A tyrosine on one strand of the Enterobacteriaceae tail fiber assembly protein is the landmark of this binding site, which also takes in proline-rich loops and parts of several helices. The binder is a 63-residue minibinder with three helices.

Target sequence: MTIEYVWSPSTAGFYPIVEKDRLMAAGGWPDDGVDVTGEEYAALFPAPPGKYIDTLNGRPQWVDAPPLTHEQQVFAAEQLKANLRTEADTEISWRQDAVDIDIATVEETADLAAWKKYRVQLMRIDTSKAPDIEWPTQPEILVR

Starting binder: SQKDVLHLAKRIIRFLLDQGASPDDTRKIARNFIKDQVKEQGLSDDQEEMIKYVAEIFLKANQ

Structure prediction before any mutation:
Amino acid sequence: MTIEYVWSPSTAGFYPIVEKDRLMAAGGWPDDGVDVTGEEYAALFPAPPGKYIDTLNGRPQWVDAPPLTHEQQVFAAEQLKANLRTEADTEISWRQDAVDIDIATVEETADLAAWKKYRVQLMRIDTSKAPDIEWPTQPEILVR
Amino acid sequence: SQKDVLHLAKRIIRFLLDQGASPDDTRKIARNFIKDQVKEQGLSDDQEEMIKYVAEIFLKANQ
């Protein structure tokens, strides 16, 4: 049984032993760490749905999370939508440039159309429906 | 508190991964929440960096 982490109840986090010297020098190693074996850490995963890890009986265990408020869910969904929009804009912009000056490849032209369709679908997402959102699939997941 | 901000960050990370967000998008959004909460609660820059570090470990373990 090899100790590979400490669990810090005060920060509710695992800290890898291999990082200890670096974090101690930077002032980021916890005062209250309890030893966790690699086996104990591995046994905690995969993460069960709807739970987060916290201290129970002095040990890291999965506990029920208080749900995010609806406002927090909507805010997170808005941030995701904005990030996805920015990614789509980037993929569209340079491909549109290539089309505009007649140097686009067949793949670039087809991908441009797919990204535009994705962006339209994305902009139609109603984030107030969080968490019940059907996010469109990005073109890159399907191809390369 | 530092612990409260970290618990919120973990819940935000879990929500975003369940929505199908990429790890990179999840990280960016979680860090925005952390920054806002650190400012709102008057936490230090060192506390913010610790929260981000622990949240990153949580993200990697759950992707």
């Amino acid at each position: 049984m090899t100790i590979e982490y400490v669990w810090s109840p005060s920060t509710a986090g695992f800290y890898p032993i291999v990082e200890k010297d670096r974090l101690m020098a930077a002032g980021g190693w916890p005062d209250d760490g309890v030893d966790v074996t690699g086996e104990e850490y591995a046994a905690l995963f995969p993460a069960p749905p709807g739970k987060y890890i916290d201290t129970l009986n002095g040990r890291p265990q999965w506990v029920d999370a208080p749900p995010l408020t609806h406002e927090q869910q909507v805010f997170a969904a808005e941030q995701l939508k904005a990030n996805l929009r920015t990614e789509a804009d980037t993929e569209i912009s340079w491909r549109q440039d290539a089309v505009d000056i007649d140097i686009a490849t067949v793949e670039e032209t087809a991908d441009l159309a797919a990204w535009k369709k994705y962006r339209v679908q994305l902009m139609r997402i109603d984030t107030s429906k969080a968490p019940d959102i059907e996010w469109p699939t990005q073109p890159e997941i399907l191809v390369r | 508190s530092q612990k409260d901000v970290l618990h919120l960050a973990k819940r935000i990370i879990r929500f975003l991964l369940d929505q199908g967000a990429s790890p990179d998008d999840t990280r960016k959004i979680a860090r925005n929440f952390i920054k806002d909460q650190v400012k709102e609660q008057g936490l230090s820059d060192d506390q913010e960096e610790m929260i981000k570090y622990v949240a990153e470990i949580f993200l990697k373990a759950n992707q």

Every structure and binding outcome here comes from computation, and none has been measured. Each mutant makes one swap in the parent sequence, meaning the best design up to that point.

## Mutant 1: position 11

Q: What follows from swapping R to Q at position 11, in the binder's first helix?

A: Computed binding stays about the same. Arginine rests against target P66 and L68. Glutamine keeps L68, reaches target Y52 and hydrogen bonds to the P66 backbone, while binder N32 loses its bond to target Q79. The gains and losses may cancel, and the swap is not kept.

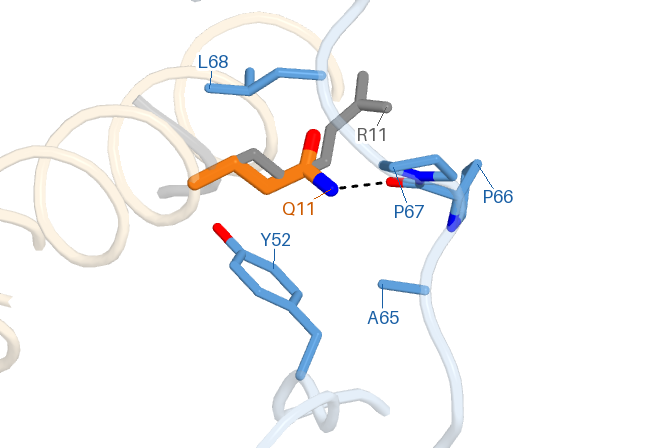
R to Q at position 11, with the old side chain in gray, the new one in orange and target residues including Y52, P66 and L68 in blue. In every panel, a dashed line is a polar contact in that particular model; the text counts only contacts that most of the models share.

## Mutant 2: position 25

Q: How does D to P at position 25, in the second helix, fare?

A: It comes out level in the prediction. Aspartate touches target L80 and sits near the like charge of target E87. Proline removes that pairing and meets target N83. Binder R11 gains target Y52, and the bond from binder N32 to target Q79 is lost. The parent sequence is unchanged.

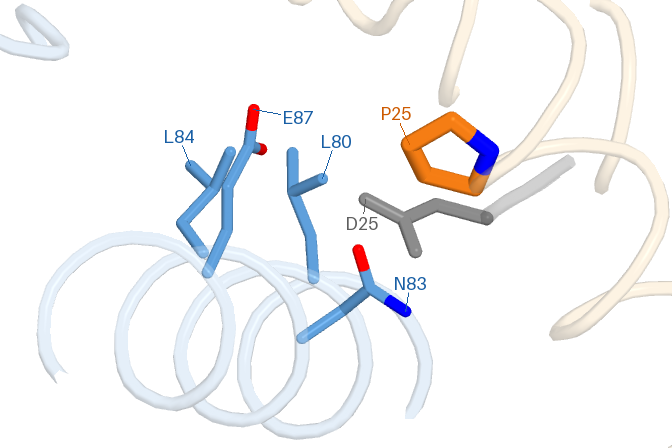
D to P at position 25, beside target L80, N83 and E87.

## Mutant 3: position 14

Q: What is the effect of R to L at position 14, in the first helix?

A: The mutant is predicted to bind better. Arginine hydrogen bonds to the backbone of target K51, which leucine only grazes. Binder K3 and R11 gain contacts with target A12 and Y52 respectively, while binder F58 leaves target I53. The local contacts do not explain the gain, though the helix may settle differently. L14 is carried forward.

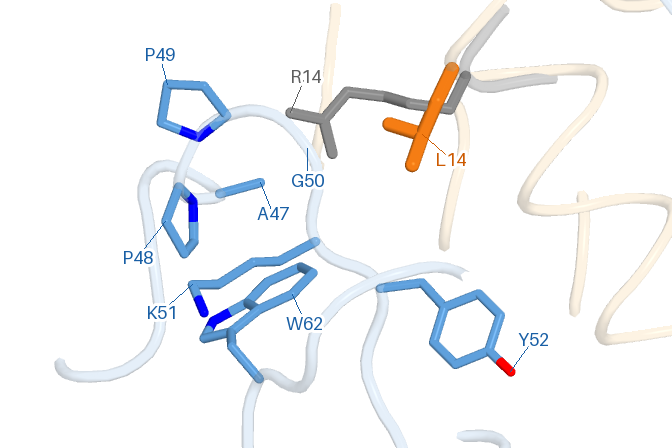
R to L at position 14, near target G50, K51 and Y52.

## Mutant 4: position 16

Q: Where does L to F at position 16, in the first helix, leave the design?

A: It comes out far behind in the prediction. Leucine lies against A76 on a target helix. The mutant cannot be placed reliably on the target, so its contacts are unknown. One possibility is that the rigid ring is too bulky for this space. L16 stays.

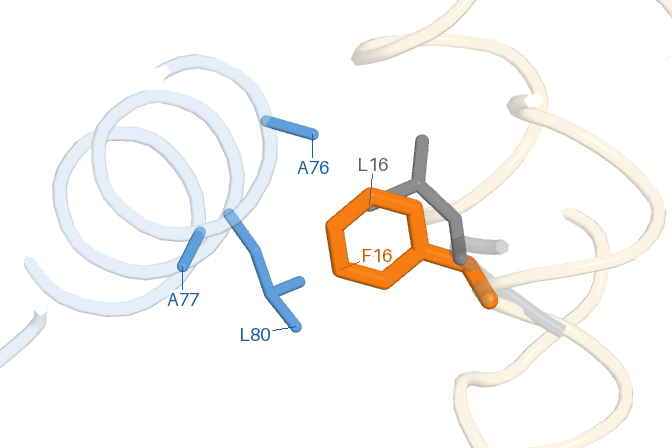
L to F at position 16, with target A76, A77 and L80.

## Mutant 5: position 53

Q: In the third helix, what does Y to E at position 53 do?

A: Computed binding goes down. Tyrosine spreads over target P16, E19 and L23. Glutamate holds only L23 of these and forms a salt bridge with target R22. The new charge pair apparently cannot make up for the surface the ring covers, and Y53 is retained.

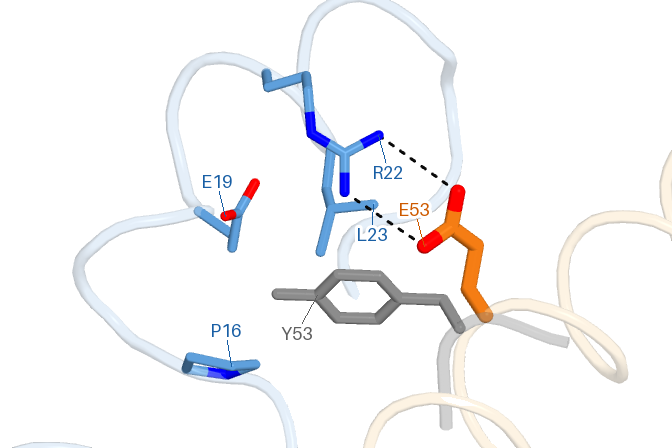
Y to E at position 53, among target P16, E19, R22 and L23.

## Mutant 6: position 46

Q: How does D to V at position 46, early in the third helix, compare with the parent sequence?

A: It comes out ahead in the prediction. Aspartate has no lasting contact with the target, whereas valine brushes target A26, G27 and G28. Binder Q2 and L6 pick up target T11 and A12 respectively, and binder I57 loses target P16. Removing a charge beside this uncharged patch may be what helps. V46 joins the parent sequence.

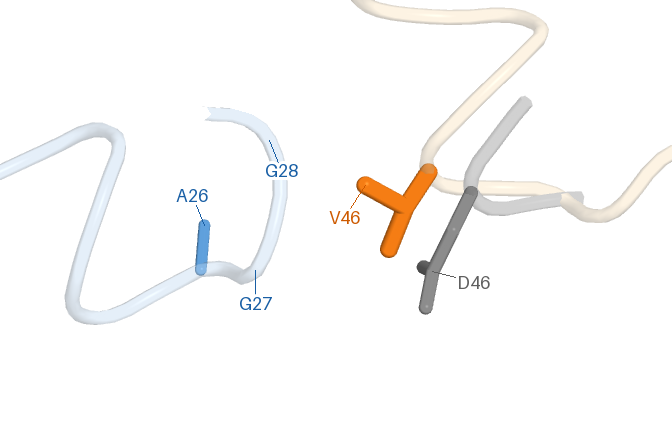
D to V at position 46, next to target A26, G27 and G28.

## Mutant 7: position 11

Q: What happens with R to W at position 11?

A: This mutant is predicted to bind far worse. Arginine now hydrogen bonds to the backbones of target P66 and P67. Tryptophan touches target G50, Y52, P67 and L68 but makes neither bond, and binder K10 loses its bond to the backbone of target I53. New contacts from binder I57 and N62 seem not to repay these polar losses. R11 remains.

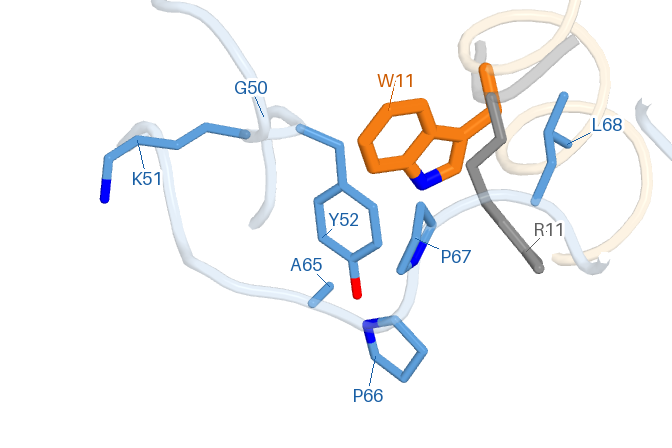
R to W at position 11, with target G50, Y52, P66, P67 and L68.

## Mutant 8: position 46

Q: What comes of V to I at position 46?

A: Predicted binding hardly moves. Isoleucine sits more fully against target A26 and G28, which valine only skims. Closer packing here appears to add little, so the parent sequence keeps V46.

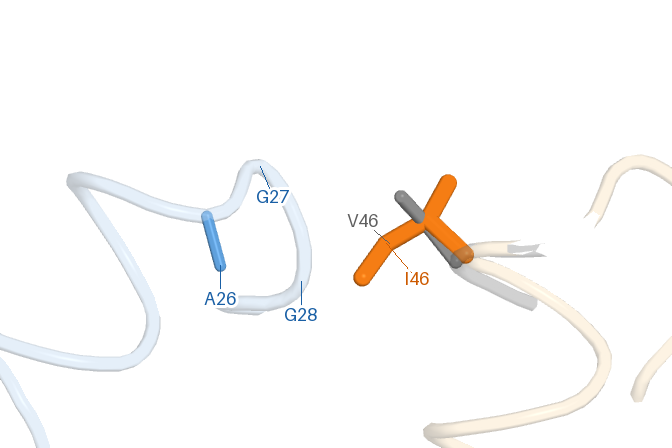
V to I at position 46, beside target A26, G27 and G28.

## Mutant 9: position 15

Q: How does the design respond to F to T at position 15, in the first helix?

A: Computed binding goes down sharply. Phenylalanine nestles among target L68, Q73, A76 and P131, while the short threonine reaches only L68. Binder Q19 also loses its hydrogen bonds to target W135 and the P131 backbone. The ring probably both fills this pocket and helps position Q19. The swap is dropped.

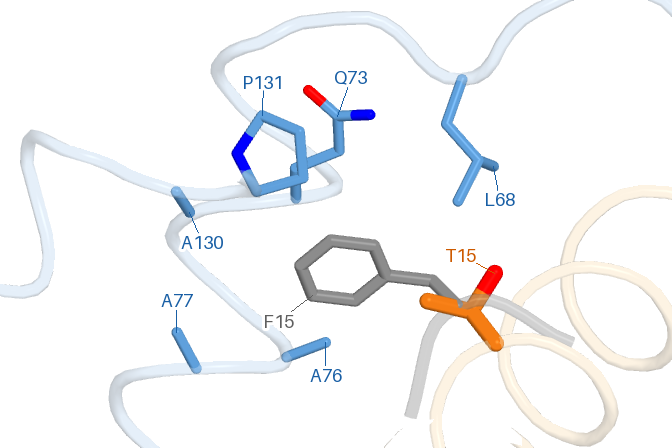
F to T at position 15, amid target L68, Q73, A76 and P131.

## Mutant 10: position 46

Q: Where does V to F at position 46 rank?

A: It roughly ties with the parent sequence in the prediction. The ring covers target A26, G27 and G28 more fully than valine. Meanwhile binder K3 trades contacts with target S10 and T11 for a bond to the backbone of target P9. Extra bulk again brings no evident benefit, and V46 stays.

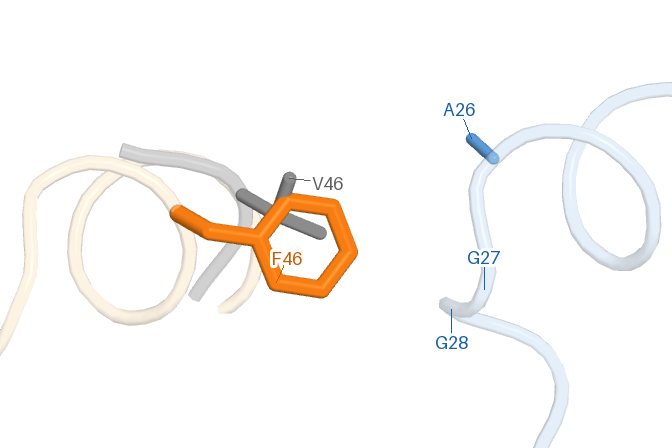
V to F at position 46, alongside target A26, G27 and G28.

## Mutant 11: position 15

Q: What is the result of F to M at position 15?

A: The design is predicted to bind much worse. Methionine keeps target L68 and Q73 but misses A76 and P131, and binder L16 also loses A76. Taken with the threonine mutant, this suggests that the pocket needs the breadth of a ring as well as a nonpolar side chain. F15 is retained.

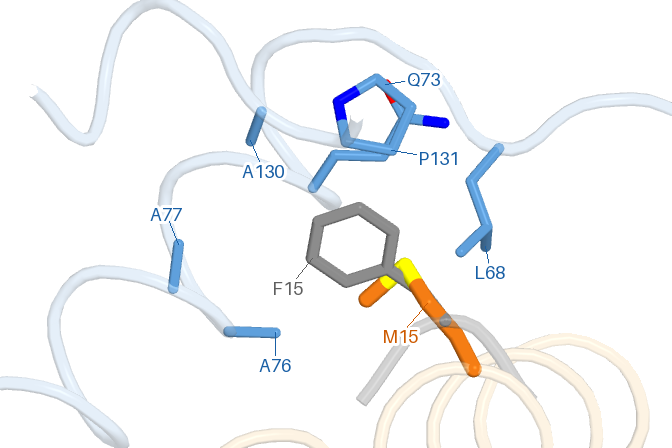
F to M at position 15, with target L68, Q73, A76 and P131.

## Mutant 12: position 53

Q: How does Y to F at position 53 turn out?

A: Computed binding holds steady. In this parent sequence tyrosine touches target P16, and phenylalanine touches target E19 and L23 as well. Given the glutamate result, the ring seems to matter more than the hydroxyl. The swap is not adopted.

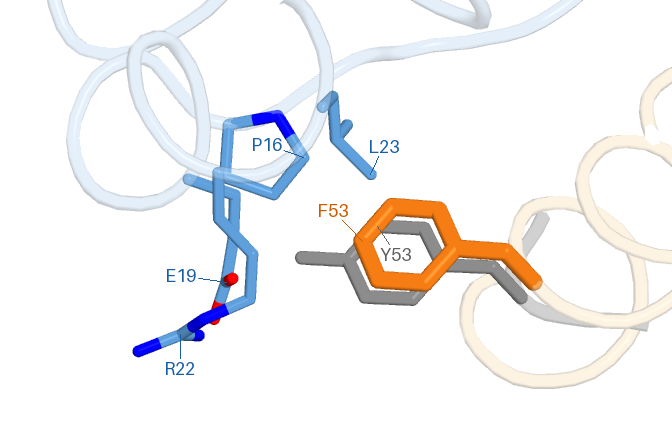
Y to F at position 53, near target P16, E19 and L23.

## Mutant 13: position 25

Q: What does D to I at position 25 do?

A: The mutant is predicted to bind about equally well. Isoleucine gives up aspartate's contact with target L80, lies along target N83, L84 and E87, and removes the like charge near E87. As with proline, relieving that repulsion seems to count for little. D25 remains.

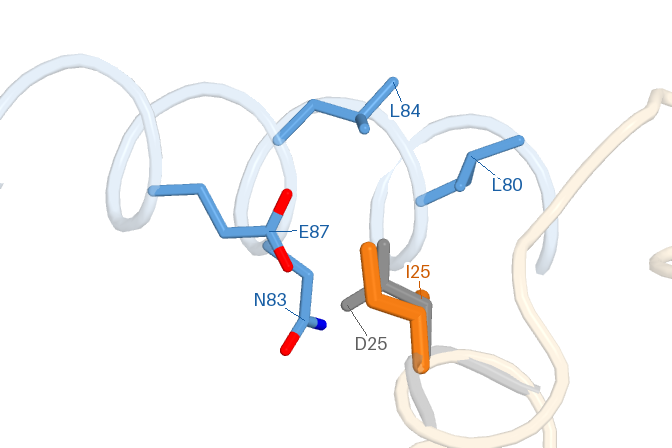
D to I at position 25, beside target L80, N83, L84 and E87.

## Mutant 14: position 3

Q: How does K to R at position 3, at the start of the first helix, fare?

A: The prediction puts it neither ahead nor behind. Both side chains run along target S10, T11 and A12 and form a salt bridge with target D54. Either long, positive residue appears to serve, and K3 is kept.

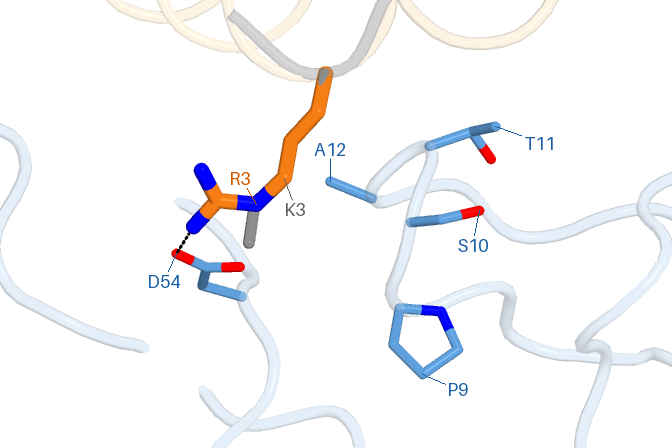
K to R at position 3, with target S10, T11, A12 and D54.

## Mutant 15: position 11

Q: What follows from R to P at position 11?

A: It comes out behind in the prediction. Proline keeps only target L68, losing arginine's contact with target Y52 and its bonds to the backbones of target P66 and P67. It may also strain the helix. Of the replacements here, only glutamine bonds to the P66 backbone and only glutamine holds level, which suggests that this bond matters. R11 stays.

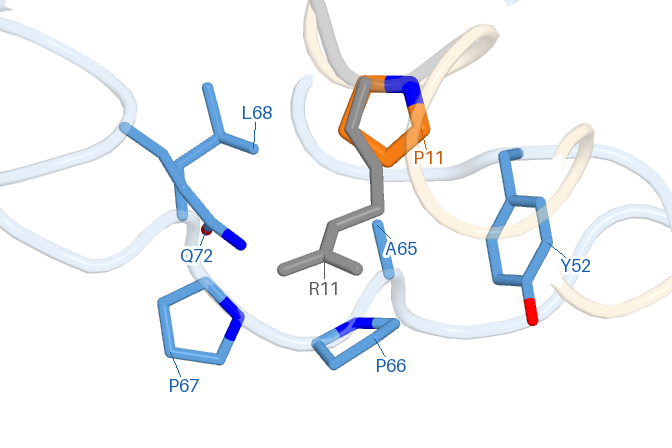
R to P at position 11, near target Y52, P66, P67 and L68.

## Mutant 16: position 54

Q: What is the effect of V to N at position 54, in the third helix?

A: Computed binding goes up. Valine leans on target G13 and Y15. Asparagine keeps G13 and hydrogen bonds to the backbone of target F14, plausibly satisfying an exposed strand edge. Binder Q2 also gains a bond to target Y15 and binder V46 settles against target A26 and G28, although binder K10 loses its bonds to the backbones of target A12 and I53. N54 is carried forward.

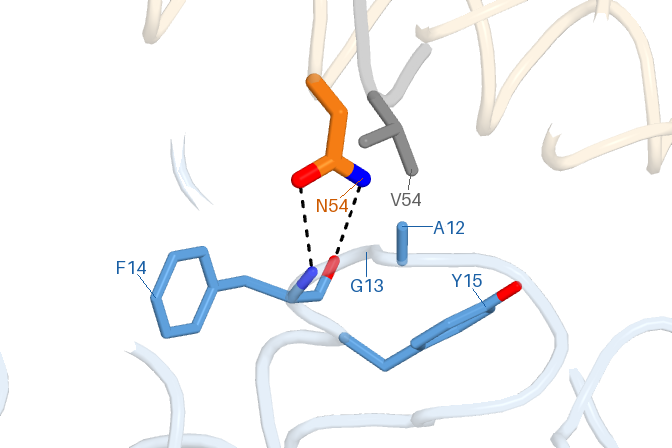
V to N at position 54, next to target G13, F14 and Y15.

## Mutant 17: position 10

Q: What happens with K to A at position 10, in the first helix?

A: Predicted binding is essentially unchanged. Both residues touch target Y52, and binder H7 gains a bond to the backbone of target I53. Lysine already lacks its backbone bonds in this parent sequence, which may be why shortening it costs so little. The swap is not kept.

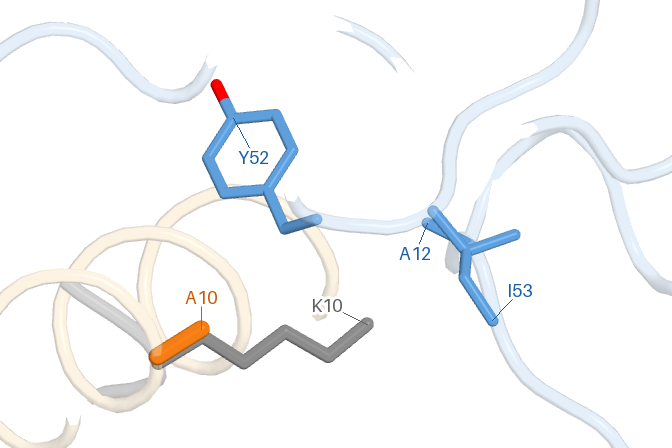
K to A at position 10, with target A12, Y52 and I53.

## What the target favors

The best design overall is mutant 16, which combines R to L at position 14, D to V at position 46 and V to N at position 54. It is predicted to bind far better than the starting binder, and its interface is modelled with confidence.

Final binder: SQKDVLHLAKRIILFLLDQGASPDDTRKIARNFIKDQVKEQGLSDVQEEMIKYNAEIFLKANQ

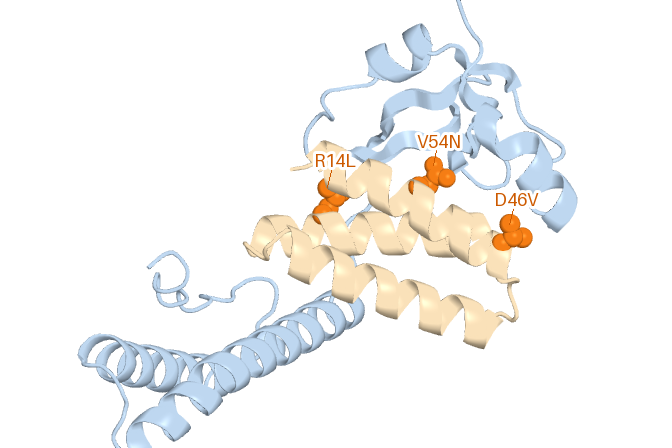
The whole final complex, with the target in pale blue, the binder in pale orange and the side chains that differ from the start as orange spheres.

The predictions are most demanding along the binder's first helix. They favor phenylalanine at position 15, among target L68, Q73, A76 and P131, and leucine at position 16, against target A76 and L80. At position 11 they favor a flexible hydrogen bond donor, arginine or glutamine, that reaches the backbone of target P66. Leucine is preferred to arginine at position 14, for reasons the contacts leave unclear.

On the third helix, they favor an aromatic ring at position 53, over target P16, and asparagine at position 54, bonded to the backbone of target F14. Binder position 46 does best with a nonpolar residue, with valine, isoleucine and phenylalanine about equal. Elsewhere the binder has some freedom: position 3 accepts lysine or arginine, position 10 tolerates alanine in the final design, and position 25 tolerates proline or isoleucine.

The choices to avoid, according to the predictions, are tryptophan or proline at binder position 11, threonine or methionine at 15, phenylalanine at 16, aspartate at 46 and glutamate at 53.